Fitting a minibinder to a helix-turn-helix regulator

A phenylalanine lies among leucines, isoleucines and glutamates on one face of our target, a helix-turn-helix transcriptional regulator from Burkholderiales. Facing it is an 89-residue helical minibinder.

The target: MLREERKKLRNEPPKNLTAHEYAIAIEVALKREIGASRHAVKTLCKLTNASERTVQNWLAGVRGPSAVHLILLAQNFSSVRSTIMFLSGQEGQYAVGSEIIVDLLFEAIALLTQQ

The starting binder: SRRAVALFRIVKRYLVRQLEALIRNRNDPEIIRRRKPLIVKLIGRLMGMLGGEHPTEEELRALTVEEMQRDLRRGIRRIDRLIAQAKAQ

Modelled complex:
Amino acid sequence: MLREERKKLRNEPPKNLTAHEYAIAIEVALKREIGASRHAVKTLCKLTNASERTVQNWLAGVRGPSAVHLILLAQNFSSVRSTIMFLSGQEGQYAVGSEIIVDLLFEAIALLTQQ
Amino acid sequence: SRRAVALFRIVKRYLVRQLEALIRNRNDPEIIRRRKPLIVKLIGRLMGMLGGEHPTEEELRALTVEEMQRDLRRGIRRIDRLIAQAKAQ
Repeated sequence: MLREERKKLRNEPPKNLTAHEYAIAIEVALKREIGASRHAVKTLCKLTNASERTVQNWLAGVRGPSAVHLILLAQNFSSVRSTIMFLSGQEGQYAVGSEIIVDLLFEAIALLTQQ
Repeated sequence: SRRAVALFRIVKRYLVRQLEALIRNRNDPEIIRRRKPLIVKLIGRLMGMLGGEHPTEEELRALTVEEMQRDLRRGIRRIDRLIAQAKAQ
């Protein structure tokens, strides 16, 4: 029964999170909390000991953080912790899924309409 | 656009996981009771963002397990149409 329902829902994307999706999700989380200014870049470098180029790549959605960098970011940003739980498929006490959905949909719809 | 497709796919994956959990646990009232507040909030956000009438809090709280499944499936189908539209651009 569950297998039949999954077949009906599963027509298009891979089951697993892709690196590109991961990079975008973390970019959205970081920008929501700290933005993408030069100040944000410097702050993230201090918090993670990553290079400016590496942090710029996170904020551009080009490359997601390594595991160690992700943990350091999660220690400092609730938006990052919430996004990790969301990407894991975890629901719970955070009320996080509905707010992340709004952010992602708002941006996706804006891109689709060329705003 | 590639970015819009990725954003919609992230949303779709989450919705599918919530629907699968709801189907798997449909006969366990305690699990449904615990999950329902999250699911109905998600349904409300989907209706608000994807068009249609905004349900009231009372309407959301009154949803049955079967109605929650139906509404999640509708949301997923709307996301699939948006993905197709984004790929065509």

Every structure and every verdict on binding here comes from computation, not experiment. Each design makes one or two swaps in the incumbent, the best binder so far, and is compared with it. Only a design that ranks higher is carried forward.

1. What happens on changing alanine 4 to serine and alanine 86 to leucine? Result: the pair is predicted to be very harmful. In the binder's first helix, Ala4 rests against target Leu111, a contact the more polar serine loses. Binder position 86, in the fourth helix, goes from grazing target Leu112 to no lasting contact. Either swap could be responsible.

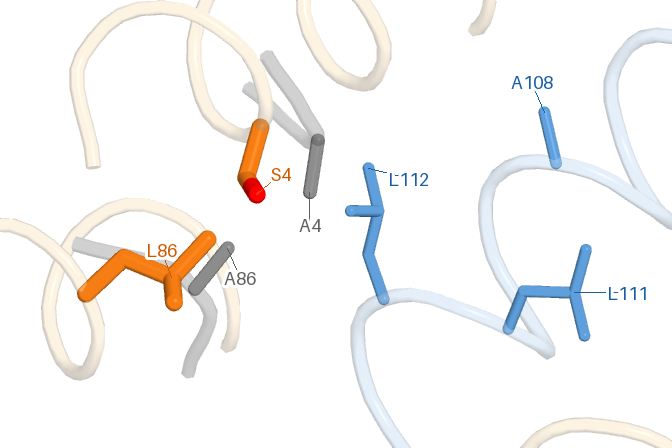
Alanine 4 to serine and alanine 86 to leucine near target Leu111 and Leu112, with old side chains gray, new ones orange and target residues blue. Each close-up shows one of several predicted models, with close polar atoms joined by dashes; a bond that most other predictions lack is treated as absent in the text.

2. How does arginine 17 to aspartate fare, further along the first helix? Result: it is predicted to be harmless, and the incumbent stays. The arginine's hydrogen bond to the backbone of target Leu87 disappears, but binder Arg13 picks up a bond there, which may compensate.

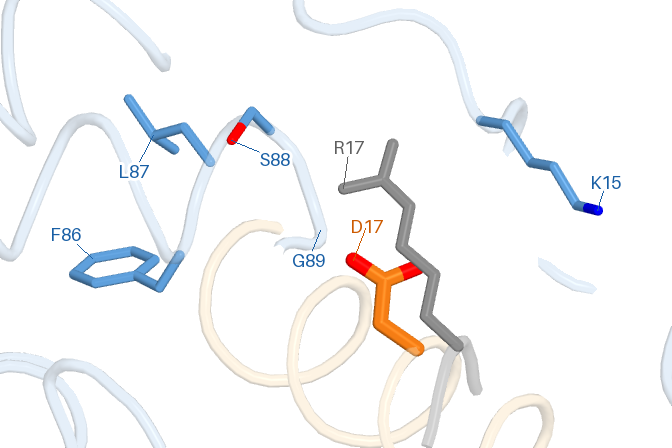
Arginine 17 to aspartate, with target Phe86, Leu87 and Gly89.

3. What about valine 11 to leucine with methionine 49 to histidine? Result: the design ranks lower. Binder Val11 nestles among target Ile101, Leu104 and Leu105, while Met49, in the second helix, covers target Val102, Leu105 and Phe106. With the replacements the binder repositions, and both leave Leu105. Extra bulk or polarity may disturb this greasy patch.

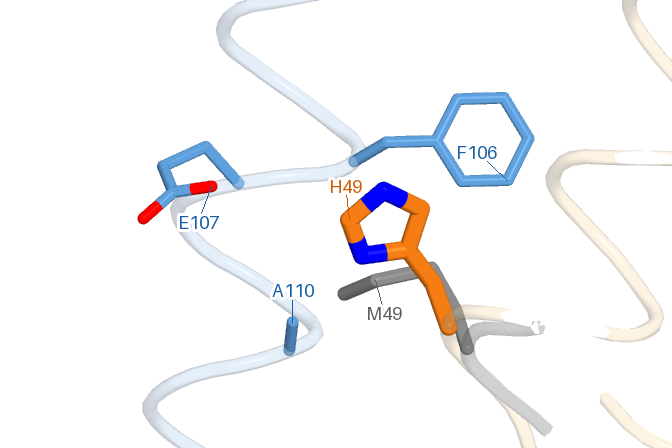
Methionine 49 to histidine beside target Phe106 and Ala110, with the old binder laid onto the new pose.

4. Does isoleucine 76 to alanine make a difference? Result: a weaker binder is expected. Neither side chain at this fourth-helix position keeps contact with the target. The larger one may support the binder's own fold, though the contacts cannot establish that.

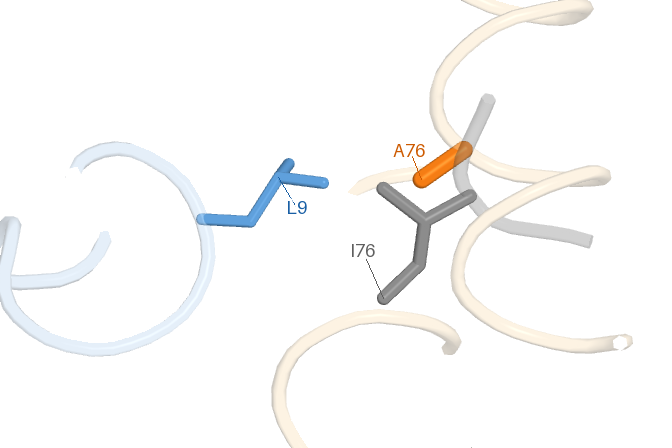
Isoleucine 76 to alanine, with target Leu9.

5. And lysine 87 to serine, near the binder's end? Result: this ranks far lower. Neither residue engages the target, yet the binder settles differently and its Arg3 loses target Ile24, Glu107 and Leu111. The contacts do not reveal why.

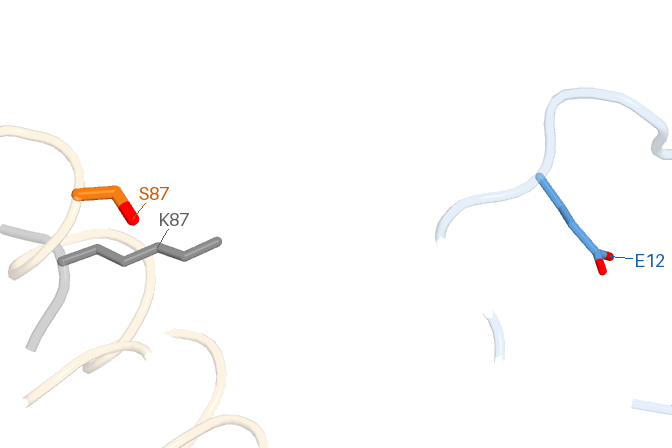
Lysine 87 to serine, with target Glu12.

6. What comes of isoleucine 10 to leucine plus glutamate 20 to arginine? Result: the pair is predicted to be helpful, giving a new incumbent. Binder Leu10 keeps target Glu21, Phe86 and Leu104 and adds Ala25. Where the glutamate had no partner, binder Arg20 hydrogen-bonds to the backbone of target Leu9 and Glu12 and leans on Pro13. Binder Arg17 also gains a salt bridge to target Glu91. Both swaps add contacts, so the credit cannot be assigned.

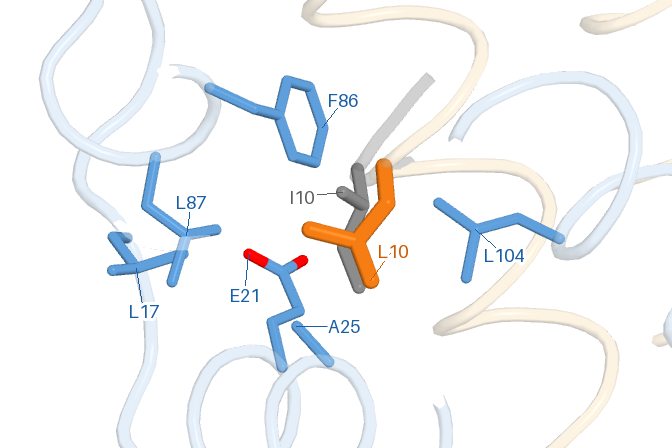
Isoleucine 10 to leucine, with target Glu21, Ala25, Phe86 and Leu104.

7. What is the effect of tyrosine 14 to phenylalanine? Result: the design ranks lower. Both rings sit against target Phe86, Glu91 and Ile101. The missing hydroxyl may suit this partly polar spot, but no hydrogen bond from it is seen. Elsewhere, binder Arg20 loses its bond to target Glu12.

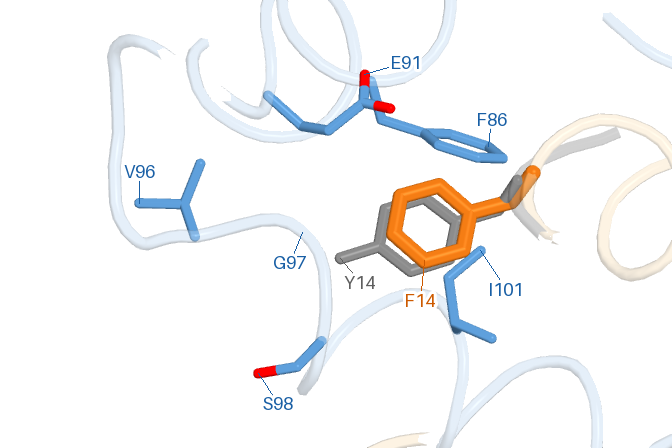
Tyrosine 14 to phenylalanine, with target Phe86, Glu91 and Ile101.

8. How about leucine 7 to methionine? Result: it is expected to be a stronger binder and becomes the incumbent. This first-helix position touches target Ile24, Leu104, Glu107 and Ala108 both before and after. Unbranched, flexible methionine may fill the space more comfortably.

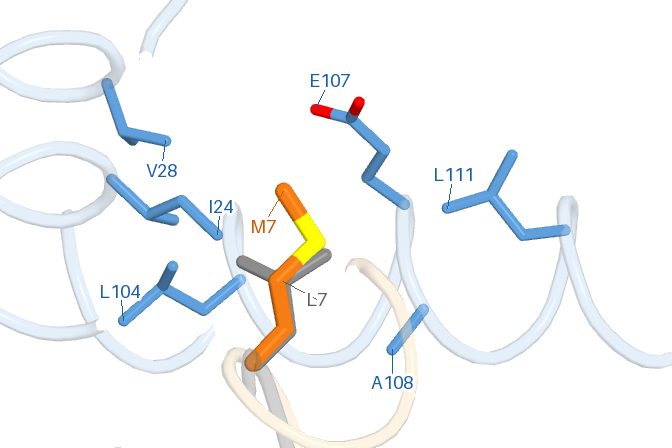
Leucine 7 to methionine, with target Ile24, Leu104, Glu107 and Ala108.

9. What follows from arginine 9 to histidine and leucine 82 to histidine? Result: together they are predicted to be very harmful. Binder Arg9 forms a salt bridge with target Glu21, which the shorter, mostly neutral histidine only touches. Binder position 82 moves from skimming target Leu112 to meeting Thr113. The whole binder shifts, and neither swap can be singled out.

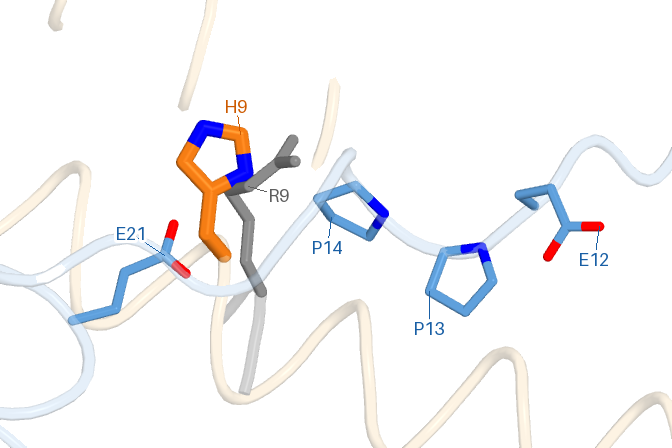
Arginine 9 to histidine, with target Pro13, Pro14 and Glu21.

10. Does arginine 2 to glutamate change anything? Result: it ranks about level, so the incumbent holds. The arginine lies against target His20, which the glutamate only brushes. This contact at the tip of the first helix seems to contribute little.

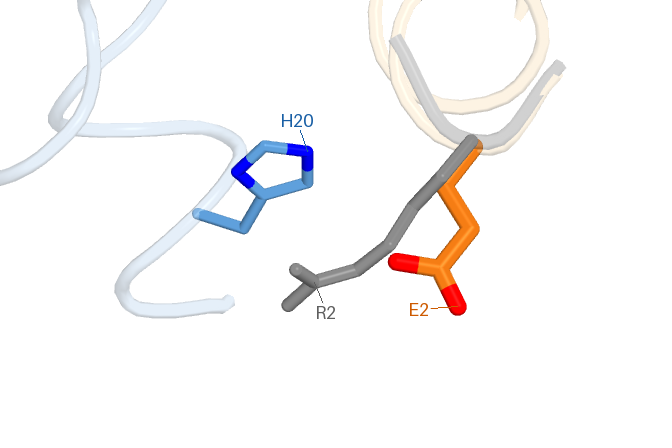
Arginine 2 to glutamate, with target His20.

11. Where do leucine 38 to proline and methionine 47 to arginine lead? Result: the design ranks higher and takes over as incumbent. Binder Leu38 hardly reaches target Val96, whereas Pro38 sits against Gly97 and its backbone hydrogen-bonds to Ser98. Along the same helix, binder Leu42, Arg45 and Leu46 gain target Ile101, Phe106 and Leu105, respectively. Position 47 has no lasting target contact either way. Proline may reseat the helix, but it is never tested alone.

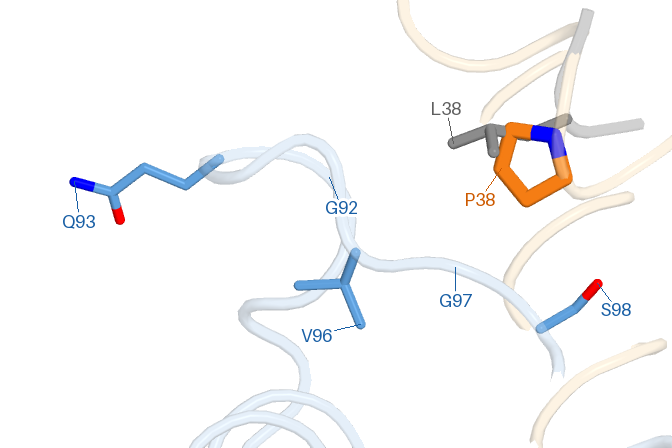
Leucine 38 to proline, with target Val96, Gly97 and Ser98.

12. What of leucine 42 to isoleucine with glutamine 89 to isoleucine? Result: the pair is predicted to be harmless and is not kept. Binder Ile42 retains target Ile101 and adds Val102, while the binder's last residue loses its hydrogen bond to the backbone of target Leu112. The effects may be small or may cancel.

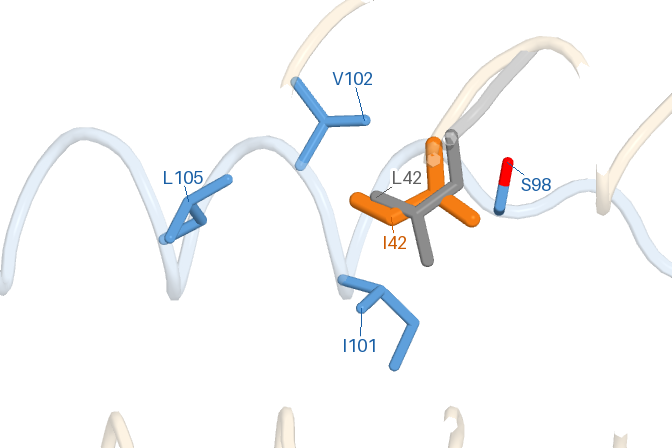
Leucine 42 to isoleucine, with target Ile101 and Val102.

13. How does arginine 17 to glutamate turn out? Result: it is expected to be a weaker binder. By now the arginine bonds to the backbone of target Phe86 and forms a salt bridge with Glu91. Glutamate keeps only a touch on Phe86 and brings like charge toward Glu91. Aspartate may have been tolerated earlier because there was then no bridge to lose.

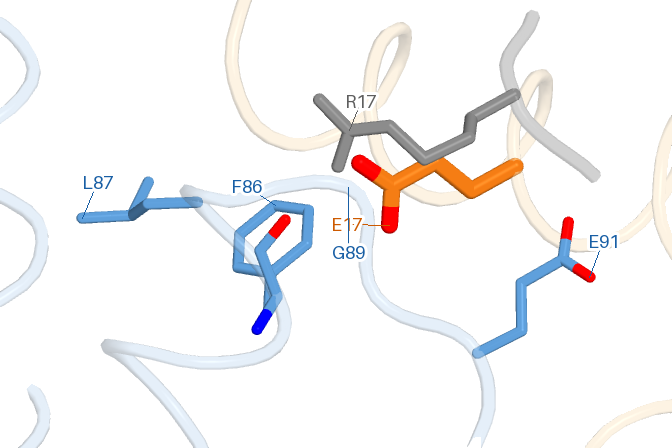
Arginine 17 to glutamate, with target Phe86, Gly89 and Glu91.

14. What does arginine 3 to phenylalanine do? Result: the design ranks far lower. Despite the nearby positive charge of target Lys31, binder Arg3 bridges to Glu27 and Glu107 and lies along Leu111. The uncharged ring meets only target Ile24, and the binder moves, suggesting that those salt bridges anchor the first helix.

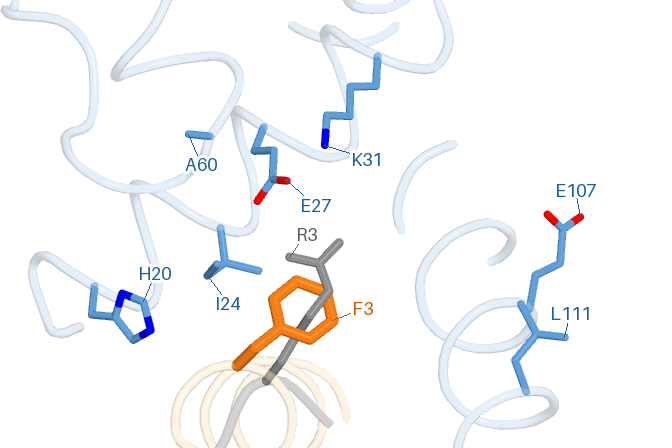
Arginine 3 to phenylalanine, with target Ile24, Glu27, Glu107 and Leu111.

15. And glutamine 89 to arginine? Result: this is predicted to be harmless, leaving the incumbent in place. The binder's tail trades its bond to the backbone of target Leu112 for contact with Gln115. Again, losing that bond appears to cost little.

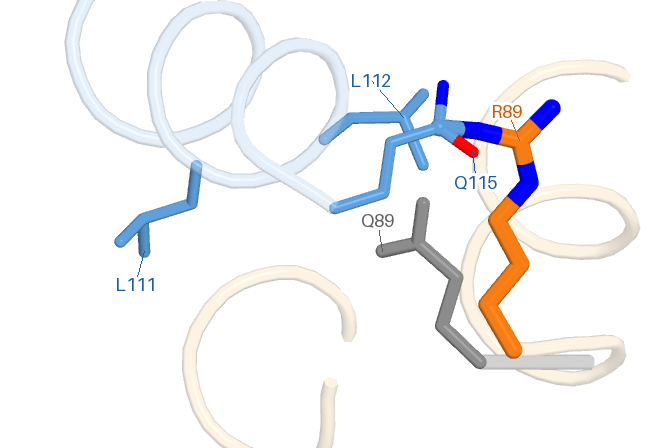
Glutamine 89 to arginine, with target Leu112 and Gln115.

16. What happens with alanine 4 to leucine? Result: the swap is predicted to be harmful. Leucine keeps target Ala108 and Leu111 and adds Leu112, but binder Arg3 loses target Leu111 and Met7 loses Ile24. The added bulk probably displaces its neighbors. Given the earlier serine design, this spot may prefer something both small and nonpolar.

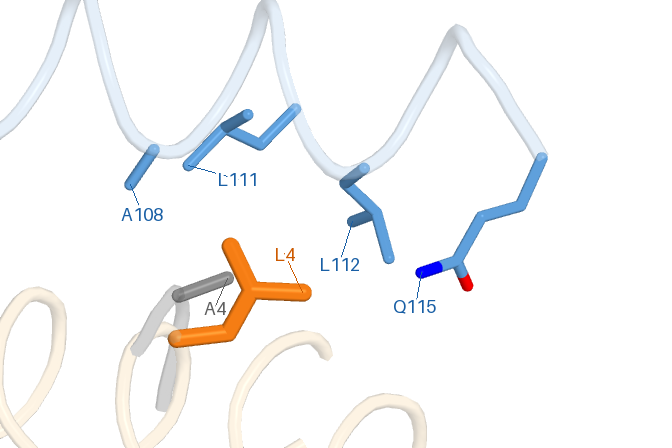
Alanine 4 to leucine, with target Ala108, Leu111 and Leu112.

17. How do phenylalanine 8 to tryptophan and lysine 41 to asparagine fare? Result: a much weaker binder is expected. Binder Phe8 fits among target Leu105, Ala108, Ile109 and Leu112, but the larger ring meets Phe106 and Ile109 as the binder slides. Binder Asn41 loses lysine's salt bridge to target Glu99. Crowding, lost charge or both could explain it.

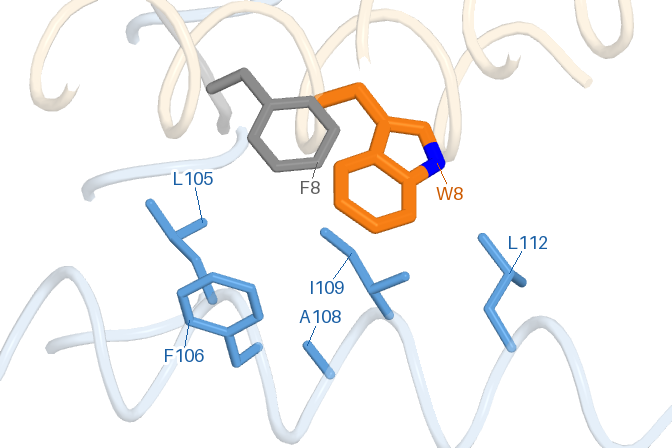
Phenylalanine 8 to tryptophan, with target Leu105, Phe106, Ile109 and Leu112.

The overall best is design 11: SRRAVAMFRLVKRYLVRQLRALIRNRNDPEIIRRRKPPIVKLIGRLRGMLGGEHPTEEELRALTVEEMQRDLRRGIRRIDRLIAQAKAQ

It carries leucine 7 to methionine, isoleucine 10 to leucine, glutamate 20 to arginine, leucine 38 to proline and methionine 47 to arginine. It ranks far higher than the start, with a confidently predicted interface.

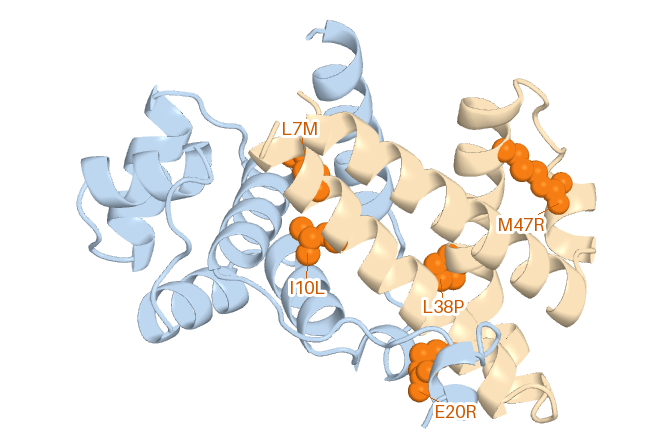
The whole final complex, with the target pale blue, the binder pale orange and side chains that differ from the start as orange spheres.

So what does this target want? The predictions favor a closely fitted nonpolar stripe on the binder's first helix, made of small Ala4, flexible Met7, Phe8, Leu10 and Val11, facing target Ile24, Phe86 and the helix from Ile101 to Leu112. Binder Tyr14 is preferred with its hydroxyl. On the second helix, Pro38 meets the target's loop at Gly97, while Leu42, Leu46 and Met49 extend the greasy surface.

Around that core, they favor positive side chains: binder Arg3 for target Glu27 and Glu107, and Arg17 for Glu91. Support for binder Lys41 opposite target Glu99, and for Arg20 beside the target's backbone, comes only from paired swaps. Binder positions 2 and 89 look tolerant.

The predictions argue against enlarging binder position 4, perhaps also 8 and 11, and against breaking the anchoring salt bridges. They also discourage trimming binder Ile76 or Lys87, even though neither holds the target directly.